# Minibinder interface with a TonB C-terminal domain-containing protein

The target was a TonB C-terminal domain-containing protein from Betaproteobacteria.

Target sequence: MGSPGGSVITESSASGETVDGLRGYRLAIATQARRFKRYPAQAMASGWAGSAEIRIEIDSEGRPRATTVARSSGHESLDRAALTMIEAGALRARLPESLRGKAFAVVLPVVFNLDDE

Starting minibinder: EKLRKYNKKQIIDTIFEQMIMHYGFSVKELEKKEDVISDEIAEIFKEHGVKDIEDLFSLSNSSLTKLIKEIAELVRKNRQ

The two are predicted to dock like this:
């Protein structure tokens, strides 16, 4: 009986301390990612805005395994900027103890807006 | 029910992530204020018609930005 491409823990499938751990990890990624957030100059000049959802998979050893666009912003340059910043954030974020030894995935949305105070 | 409580927490976490990434809030200050302002945040969700994460991302970008700013302002008022 074959697996459908391997199973990883997600917020929708997790319970208890694992859910809290996934929440904490998303916030840690966001904290580390913020200094790498760049609004692409061409997208800004073109008036492009939107949100991308970035999925990152972490292997059982705590390493980012894959970073993918789970939902496009509608603009490739914004999607790429979101991918880059989330990858950079994930490399630097501390892994909560409750997730140690587990393969899991989180999805982080990244909002790009032109009214960026 | 269990799904409704999860949806509210998921939406709050998503907004906090944007506030961290976009407005430079720290996790510490957001966690400190979350319980204090959770009812006010829920009222803001109601005003924007947001019941779950899909509603949040169905908003126009300008409406989503306004929602995030309202919550950011709420947190700033309670920064003491």
């Amino acid at each position: 009986m074959g697996s459908p491409g391997g199973s990883v823990i997600t917020e929708s499938s997790a319970s208890g301390e694992t859910v809290d751990g996934l929440r904490g990890y998303r916030l840690a990624i966001a904290t580390q990612a913020r200094r790498f957030k760049r609004y692409p100059a061409q997208a800004m000049a073109s008036g492009w805005a939107g949100s991308a959802e970035i999925r990152i998979e972490i292997d059982s050893e705590g390493r980012p395994r894959a970073t993918t666009v789970a939902r496009s912003s509608g603009h490739e340059s914004l999607d790429r900027a979101a991918l880059t910043m989330i990858e950079a954030g994930a490399l630097r974020a501390r892994l909560p103890e409750s997730l140690r030894g587990k393969a899991f995935a989180v999805v982080l949305p990244v909002v790009f807006n032109l009214d960026d105070e | 029910e269990k799904l409704r409580k999860y949806n509210k927490k998921q939406i709050i976490d998503t907004i906090f992530e944007q506030m961290i990434m976009h407005y430079g809030f720290s996790v510490k200050e957001l966690e400190k204020k979350e319980d204090v302002i959770s009812d006010e945040i829920a009222e803001i969700f109601k005003e924007h018609g947001v019941k779950d994460i899909e509603d949040l991302f169905s908003l126009s970008n300008s409406s989503l930005t306004k929602l995030i700013k309202e919550i950011a302002e709420l947190v700033r008022k309670n920064r003491q």

All structures and binding effects described here were computed, so even the plausible ones remain unmeasured predictions.

## Binder helix 1 and the following loop

M21W was predicted to be severely damaging. In the starting design, which served as the first template, Met21 of helix 1 lay against target Ala30, Met85 and Val110. With tryptophan there, no reliable complex was modelled. The rigid indole was probably too bulky for a hydrophobic site that had accepted a flexible methionine.

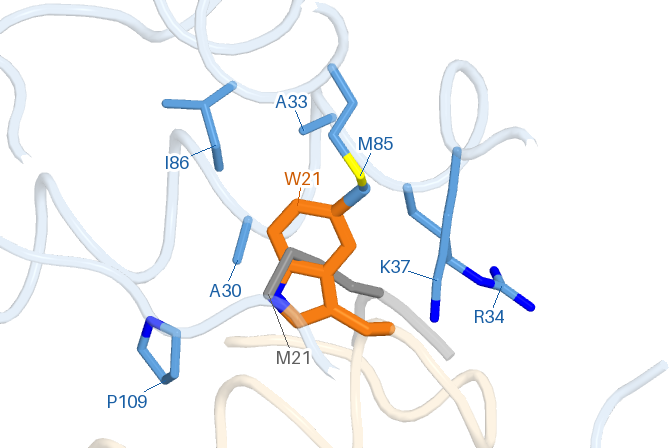
M21W among target Ala30, Arg34, Lys37, Met85 and their neighbours, with the old side chain gray, the new one orange and target residues blue. In every panel, a dashed line is a polar contact in that particular model; the discussion ignores those that don't recur across predictions.

Y6K/K9D/F25N also brought a large predicted loss and left the binding mode uncertain. Binder Tyr6 had grazed target Glu11, Lys9 had sat near the like-charged target Arg23, and the backbone of loop residue Phe25 had hydrogen-bonded to target Arg34. The first two swaps looked electrostatically reasonable, but the mutant also gave up two aromatic rings, and no single swap could be blamed.

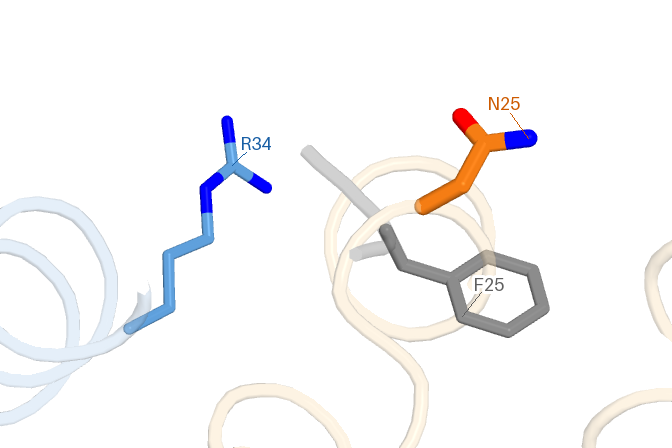
F25N beside target Arg34, with the mutant superimposed on the template's pose.

## Around target Arg23 and Val111 to Asp116

E34D, in helix 2, underperformed in silico. Binder Glu34 had formed a salt bridge with target Arg23, whereas Asp34 made no lasting contact, presumably because it was one methylene too short. Elsewhere, binder His22 and Phe57 found new contacts, while Asn61 lost its hydrogen bond to the backbone of target Phe112.

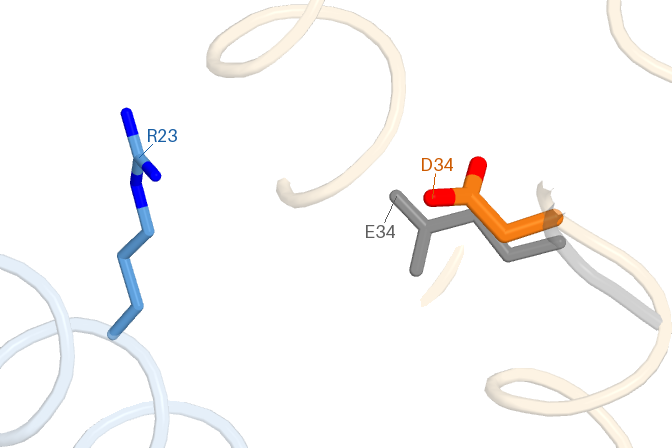
E34D next to target Arg23.

The helix 4 swap N61Q was expected to hurt. The longer amide rested against target Gly50 instead of hydrogen-bonding to the Phe112 backbone. Binder His22 also shifted, gaining a bond to the target Val111 backbone and losing its packing against Asp116. In this template, asparagine's shorter reach seemed the better fit.

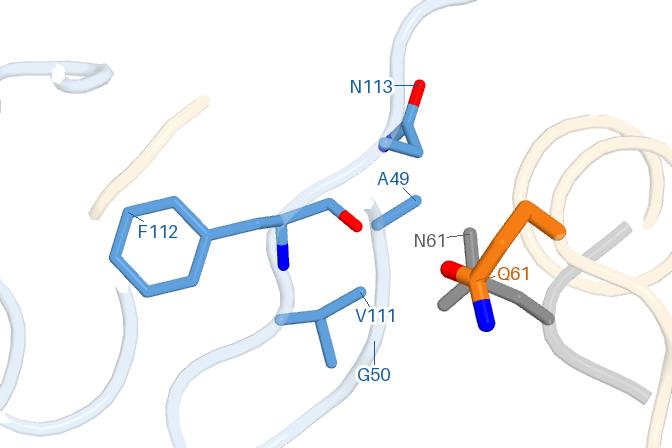
N61Q with target Ala49, Gly50 and Val111 to Asn113.

H22Q was predicted to strengthen binding and became the template. Near the end of helix 1, His22 had leaned on target Asp116 and hydrogen-bonded to it. Gln22 bonded instead to target Asn113 and the Val111 backbone, and binder Asp13 gained a salt bridge with target Arg26. A flexible amide that both donates and accepts hydrogen bonds may have suited this polar strand edge better than a ring.

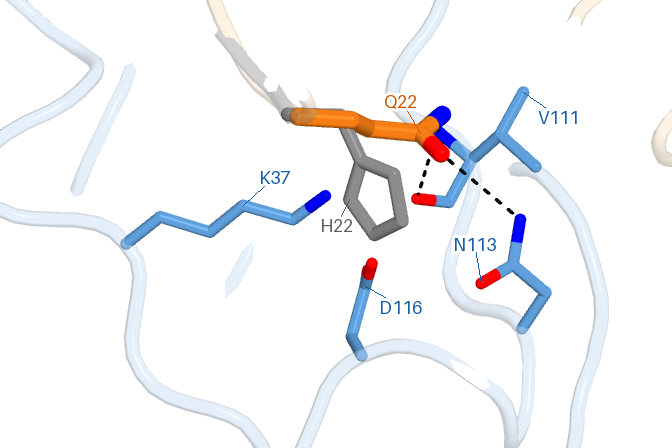
H22Q among target Lys37, Val111, Asn113 and Asp116.

When E34D was tested on the Gln22 template, the predicted loss was large. Glu34 had again paired with target Arg23, and this time the shorter acid left no trustworthy model of the complex. Both backgrounds thus favored glutamate's length.

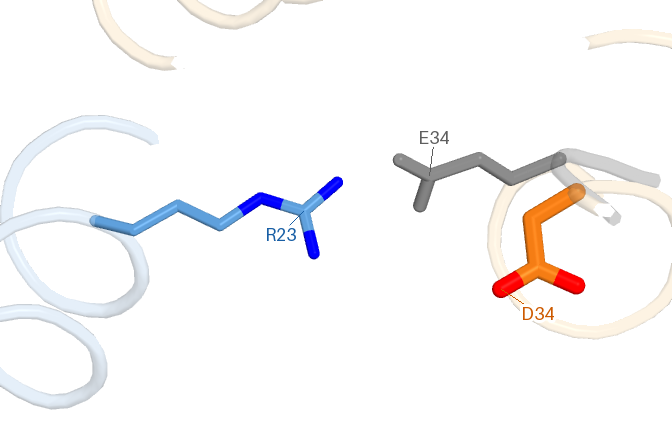
E34D and target Arg23, with the mutant overlaid on the template's pose.

## Binder helices 1 and 3

T14V/M21I/F57R was predicted to be strongly advantageous, and all three swaps were carried forward. Val14 kept threonine's contact with target Pro109 while replacing a hydroxyl with a methyl group. Where Met21 had touched target Ala30 in this template, Ile21 also reached Lys37 and Met85, and its backbone hydrogen-bonded to Arg34.

In helix 3, Phe57 had rested on target Ser51 and Pro109. Arg57 instead formed a salt bridge with Glu53 and lay against Arg71 despite their shared charge. Binder Gln18 also gained packing against target Val110, and the Gln22 backbone bonded to Arg34. Snugger hydrophobic packing and the new charge pair could both have contributed, but their shares were not separated.

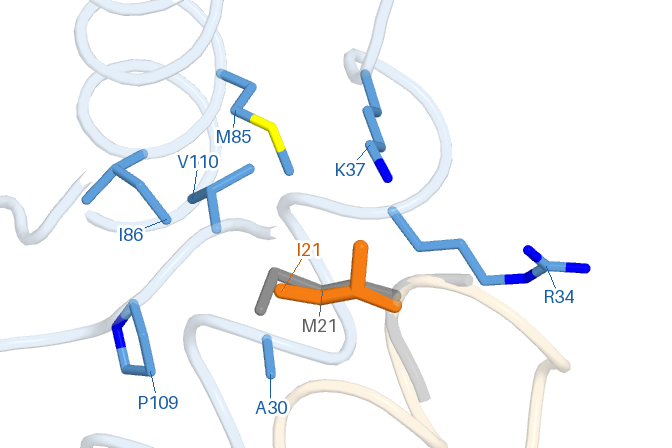
M21I surrounded by target Ala30, Arg34, Lys37, Met85, Ile86, Pro109 and Val110.

D13F was predicted to be tolerated, but offered no gain and was not kept. Binder Asp13 had formed salt bridges with target Arg23 and Arg26, while sitting close to the like-charged Glu11. Phe13 packed against Arg23 and Leu27, and the bridge from binder Glu34 to Arg23 disappeared. Nonpolar contact and relief from repulsion may have offset the lost charge pairs. The result also suggested that the Glu34 bridge was not the whole explanation for E34D.

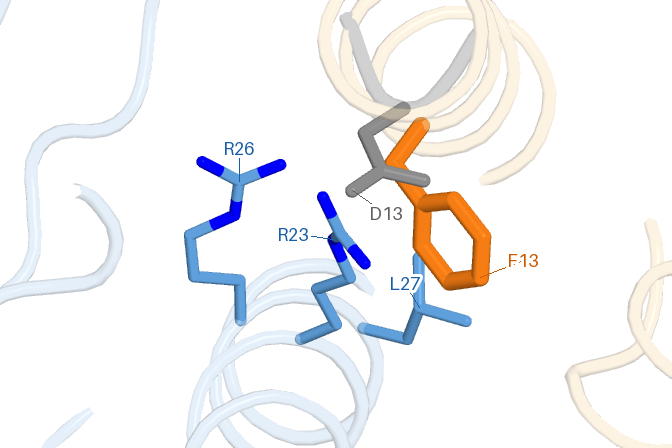
D13F facing target Arg23, Arg26 and Leu27.

K8L outperformed the template in silico and replaced it. Neither lysine nor leucine at this helix 1 position made lasting contact with the target, so the contacts did not explain the gain. Leucine favors helices and might have steadied the binder's own fold.

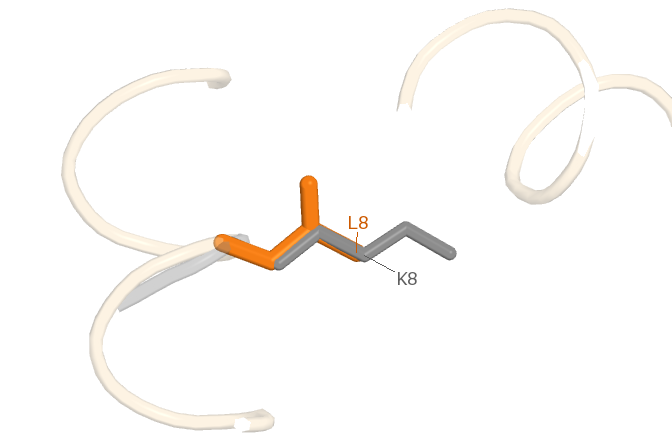
K8L, with no target residue near enough to be shown.

## Binder helices 4 and 2

T65V left predicted binding essentially unchanged and was not adopted. Threonine and valine, which are similar in shape, both sat against target Asn113. The hydroxyl at this helix 4 position therefore appeared dispensable.

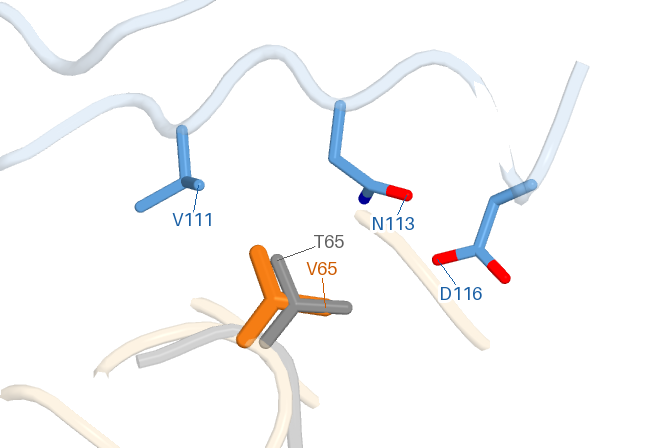
T65V near target Val111, Asn113 and Asp116.

D35K/S38K/T65V was expected to hurt badly. Val65 still touched target Asn113, and positions 35 and 38 in helix 2 had no steady target contact before or after. However, binder Gln18 lost its packing against target Val110, and both Gln22 and Tyr23 lost theirs against Asp116. Since T65V alone had been neutral, one or both lysines were the likelier cause, perhaps by disturbing the binder's fold or charge balance.

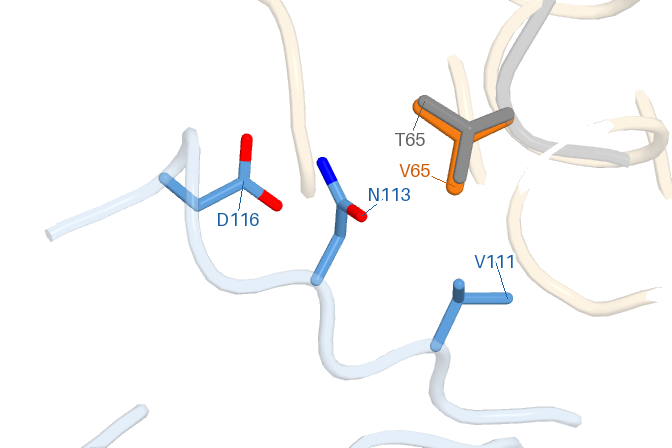
The T65V swap of this mutant, with target Val111, Asn113 and Asp116.

A large predicted loss followed E31L. Glu31 of helix 2 had only brushed target Leu27, and although leucine might have seemed a natural partner for that residue, the mutant could not be placed reliably on the target. So slight an original contact did not account for the result.

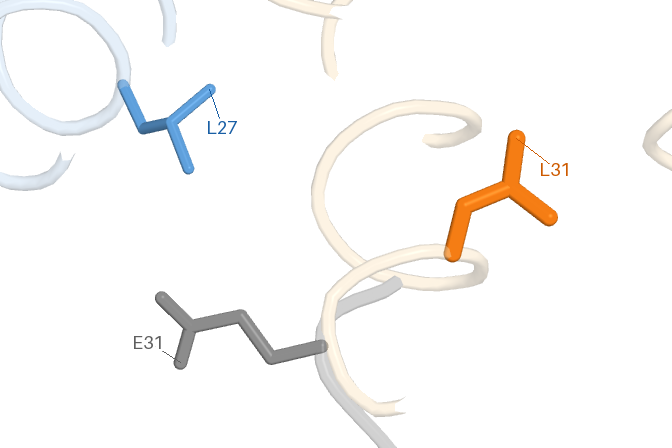
E31L by target Leu27, with the mutant superimposed on the template's pose.

## The target's strands and the Ala30 patch

R57S was predicted to weaken binding sharply. Binder Ser57 made a backbone hydrogen bond to target Arg71, but lacked arginine's packing there and its salt bridge with Glu53. Helix 1 changed too: Glu17 gained contact with target Ala30, but the links from Gln18 to target Val110, Ile21 to Arg34 and Gln22 to Lys37 were lost. This supported a role for a long, positive side chain at position 57, without showing how much of the earlier gain had come from F57R.

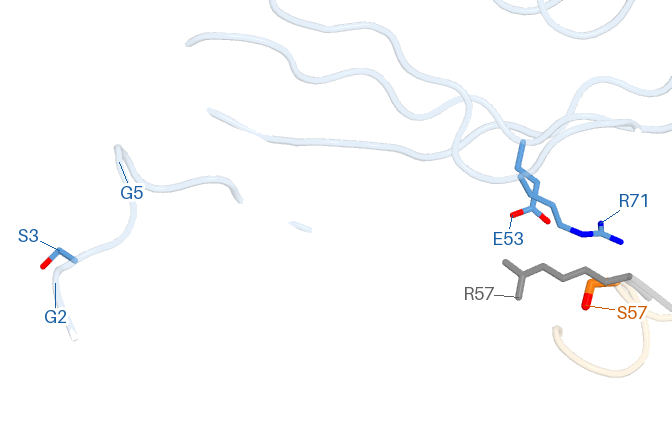
R57S with target Glu53, Arg71 and the N-terminal Gly2, Ser3 and Gly5.

The I21K/Q22K/L64I mutant fell far behind in silico, with no dependable binding mode. In the template, Ile21 had packed against target Ala30 and Met85, Gln22 had hydrogen-bonded to Lys37 and touched Asp116, and Leu64 had covered Val111. Placing one lysine in a hydrophobic site and another beside target Lys37 could have been costly, as could reshaping position 64, but the effects were not isolated.

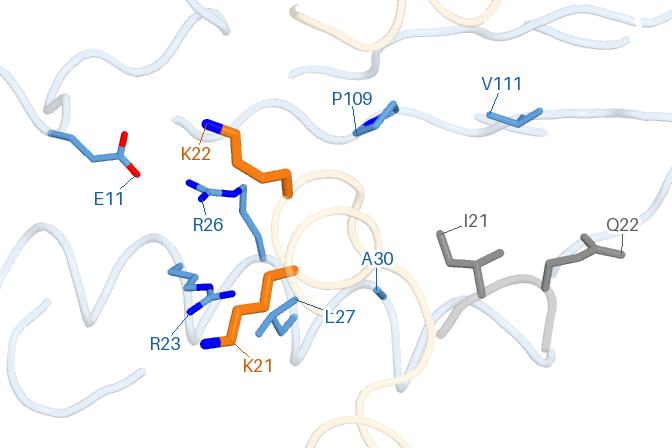
I21K and Q22K overlaid on the template's pose, with target residues including Arg23, Arg26, Leu27, Ala30, Pro109 and Val111.

## The binder's outer surface and the interface rim

E47K was predicted to be damaging. Position 47 in helix 2 did not steadily touch the target with either charge, yet binder Gln22 lost its contacts with target Lys37 and Asp116. As with D35K/S38K/T65V, added positive charge on this helix coincided with changes at a distance, though the mechanism was unclear.

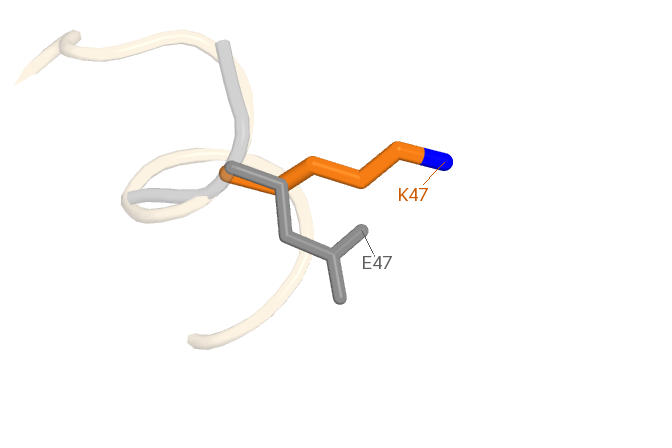
E47K, with no target residue close enough to appear.

K51Y made no appreciable predicted difference, and the template was retained. This binder loop position had no lasting target contact as lysine or tyrosine. Binder Asp13 no longer sat close to target Glu11, but that brought no evident benefit.

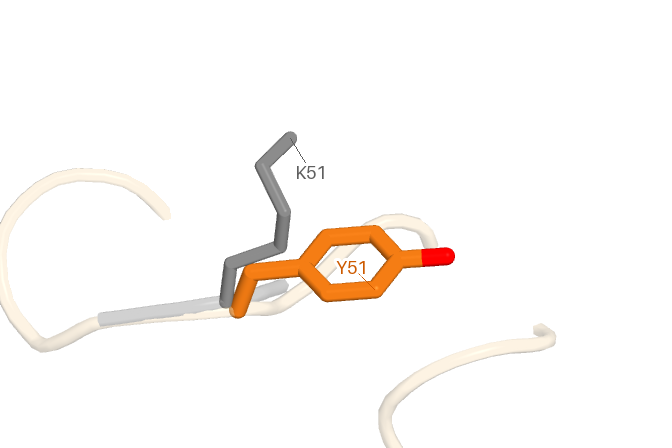
K51Y, with no target residue within drawing range.

On the current template, N61Q was predicted to be tolerated, though it was not kept. Asn61 had touched target Ala49 and bonded to the Phe112 backbone, whereas Gln61 touched Gly50 and bonded to Ser51. That replacement hydrogen bond had been absent when the same swap underperformed earlier, which may explain the different outcomes.

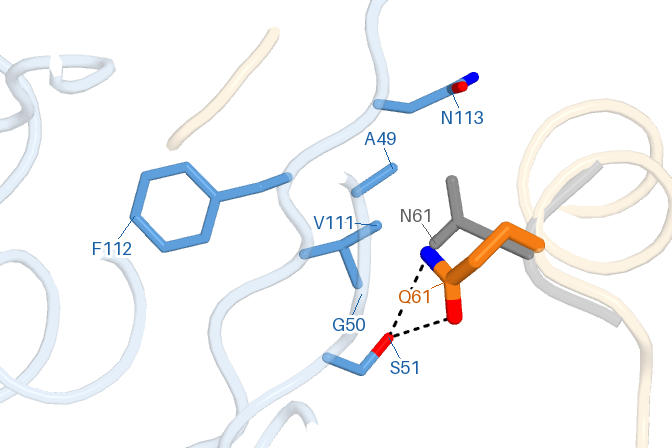
N61Q between target Ala49 to Ser51 and Val111 to Asn113.

For I21M/Y23G/E54Q, the predicted loss was severe, and no convincing complex emerged. Binder Ile21 had engaged target Ala30, Met85 and Arg34, Tyr23 had packed against and hydrogen-bonded to Asp116, and Glu54 had made no steady contact. Methionine had been compatible with a modelled complex in earlier templates. Gly23, which removed the ring and could have loosened helix 1, was therefore a plausible but unproven cause.

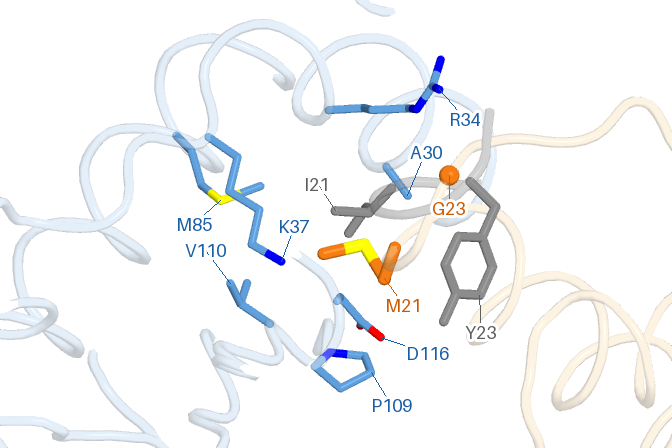
I21M and Y23G superimposed on the template's pose, with target residues including Ala30, Arg34, Lys37, Met85 and Asp116.

## The whole interface

The best design carried K8L/T14V/M21I/H22Q/F57R. It far outperformed the starting minibinder in silico, and its interface was modelled with confidence.

Final sequence: EKLRKYNLKQIIDVIFEQMIIQYGFSVKELEKKEDVISDEIAEIFKEHGVKDIEDLRSLSNSSLTKLIKEIAELVRKNRQ

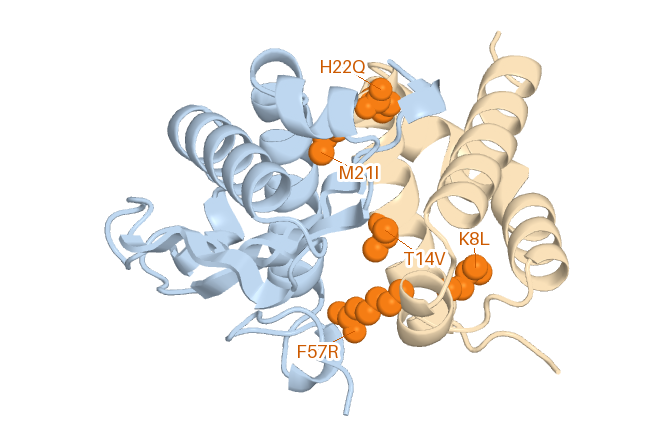
The final complex, with the target pale blue, the binder pale orange and the side chains that differ from the start as orange spheres.

The predictions favored a hydrophobic centre of moderately sized side chains. Binder Ile21 met target Ala30 and Met85, Ile20 and Val27 covered Leu27, Val14 met Pro109, and Leu64 met Val111. Binder Gln18, never varied, hydrogen-bonded to the backbone of target Pro109 and Val111.

Around that centre, the models favored polar side chains with suitable reach. Binder Asp13, Glu17 and Glu34 paired with target Arg23 or Arg26, and Arg57 with Glu53. Glutamine was preferred to histidine at position 22, where it ended up near target Lys37 and Asp116, and binder Tyr23 and Lys69 also engaged Asp116. Asn61 bonded to the target Phe112 backbone, with glutamine there at best neutral. Leucine was favored at position 8 despite making no steady contact, while positions 13, 51 and 65 allowed some freedom.

The predictions argued against tryptophan at binder position 21, shortening Glu34 or Arg57, leucine at position 31, and extra lysines on helix 2. Evidence from combined swaps, which was less certain, also discouraged lysines at positions 21 and 22 and the removal of aromatic rings at positions 6, 23 and 25.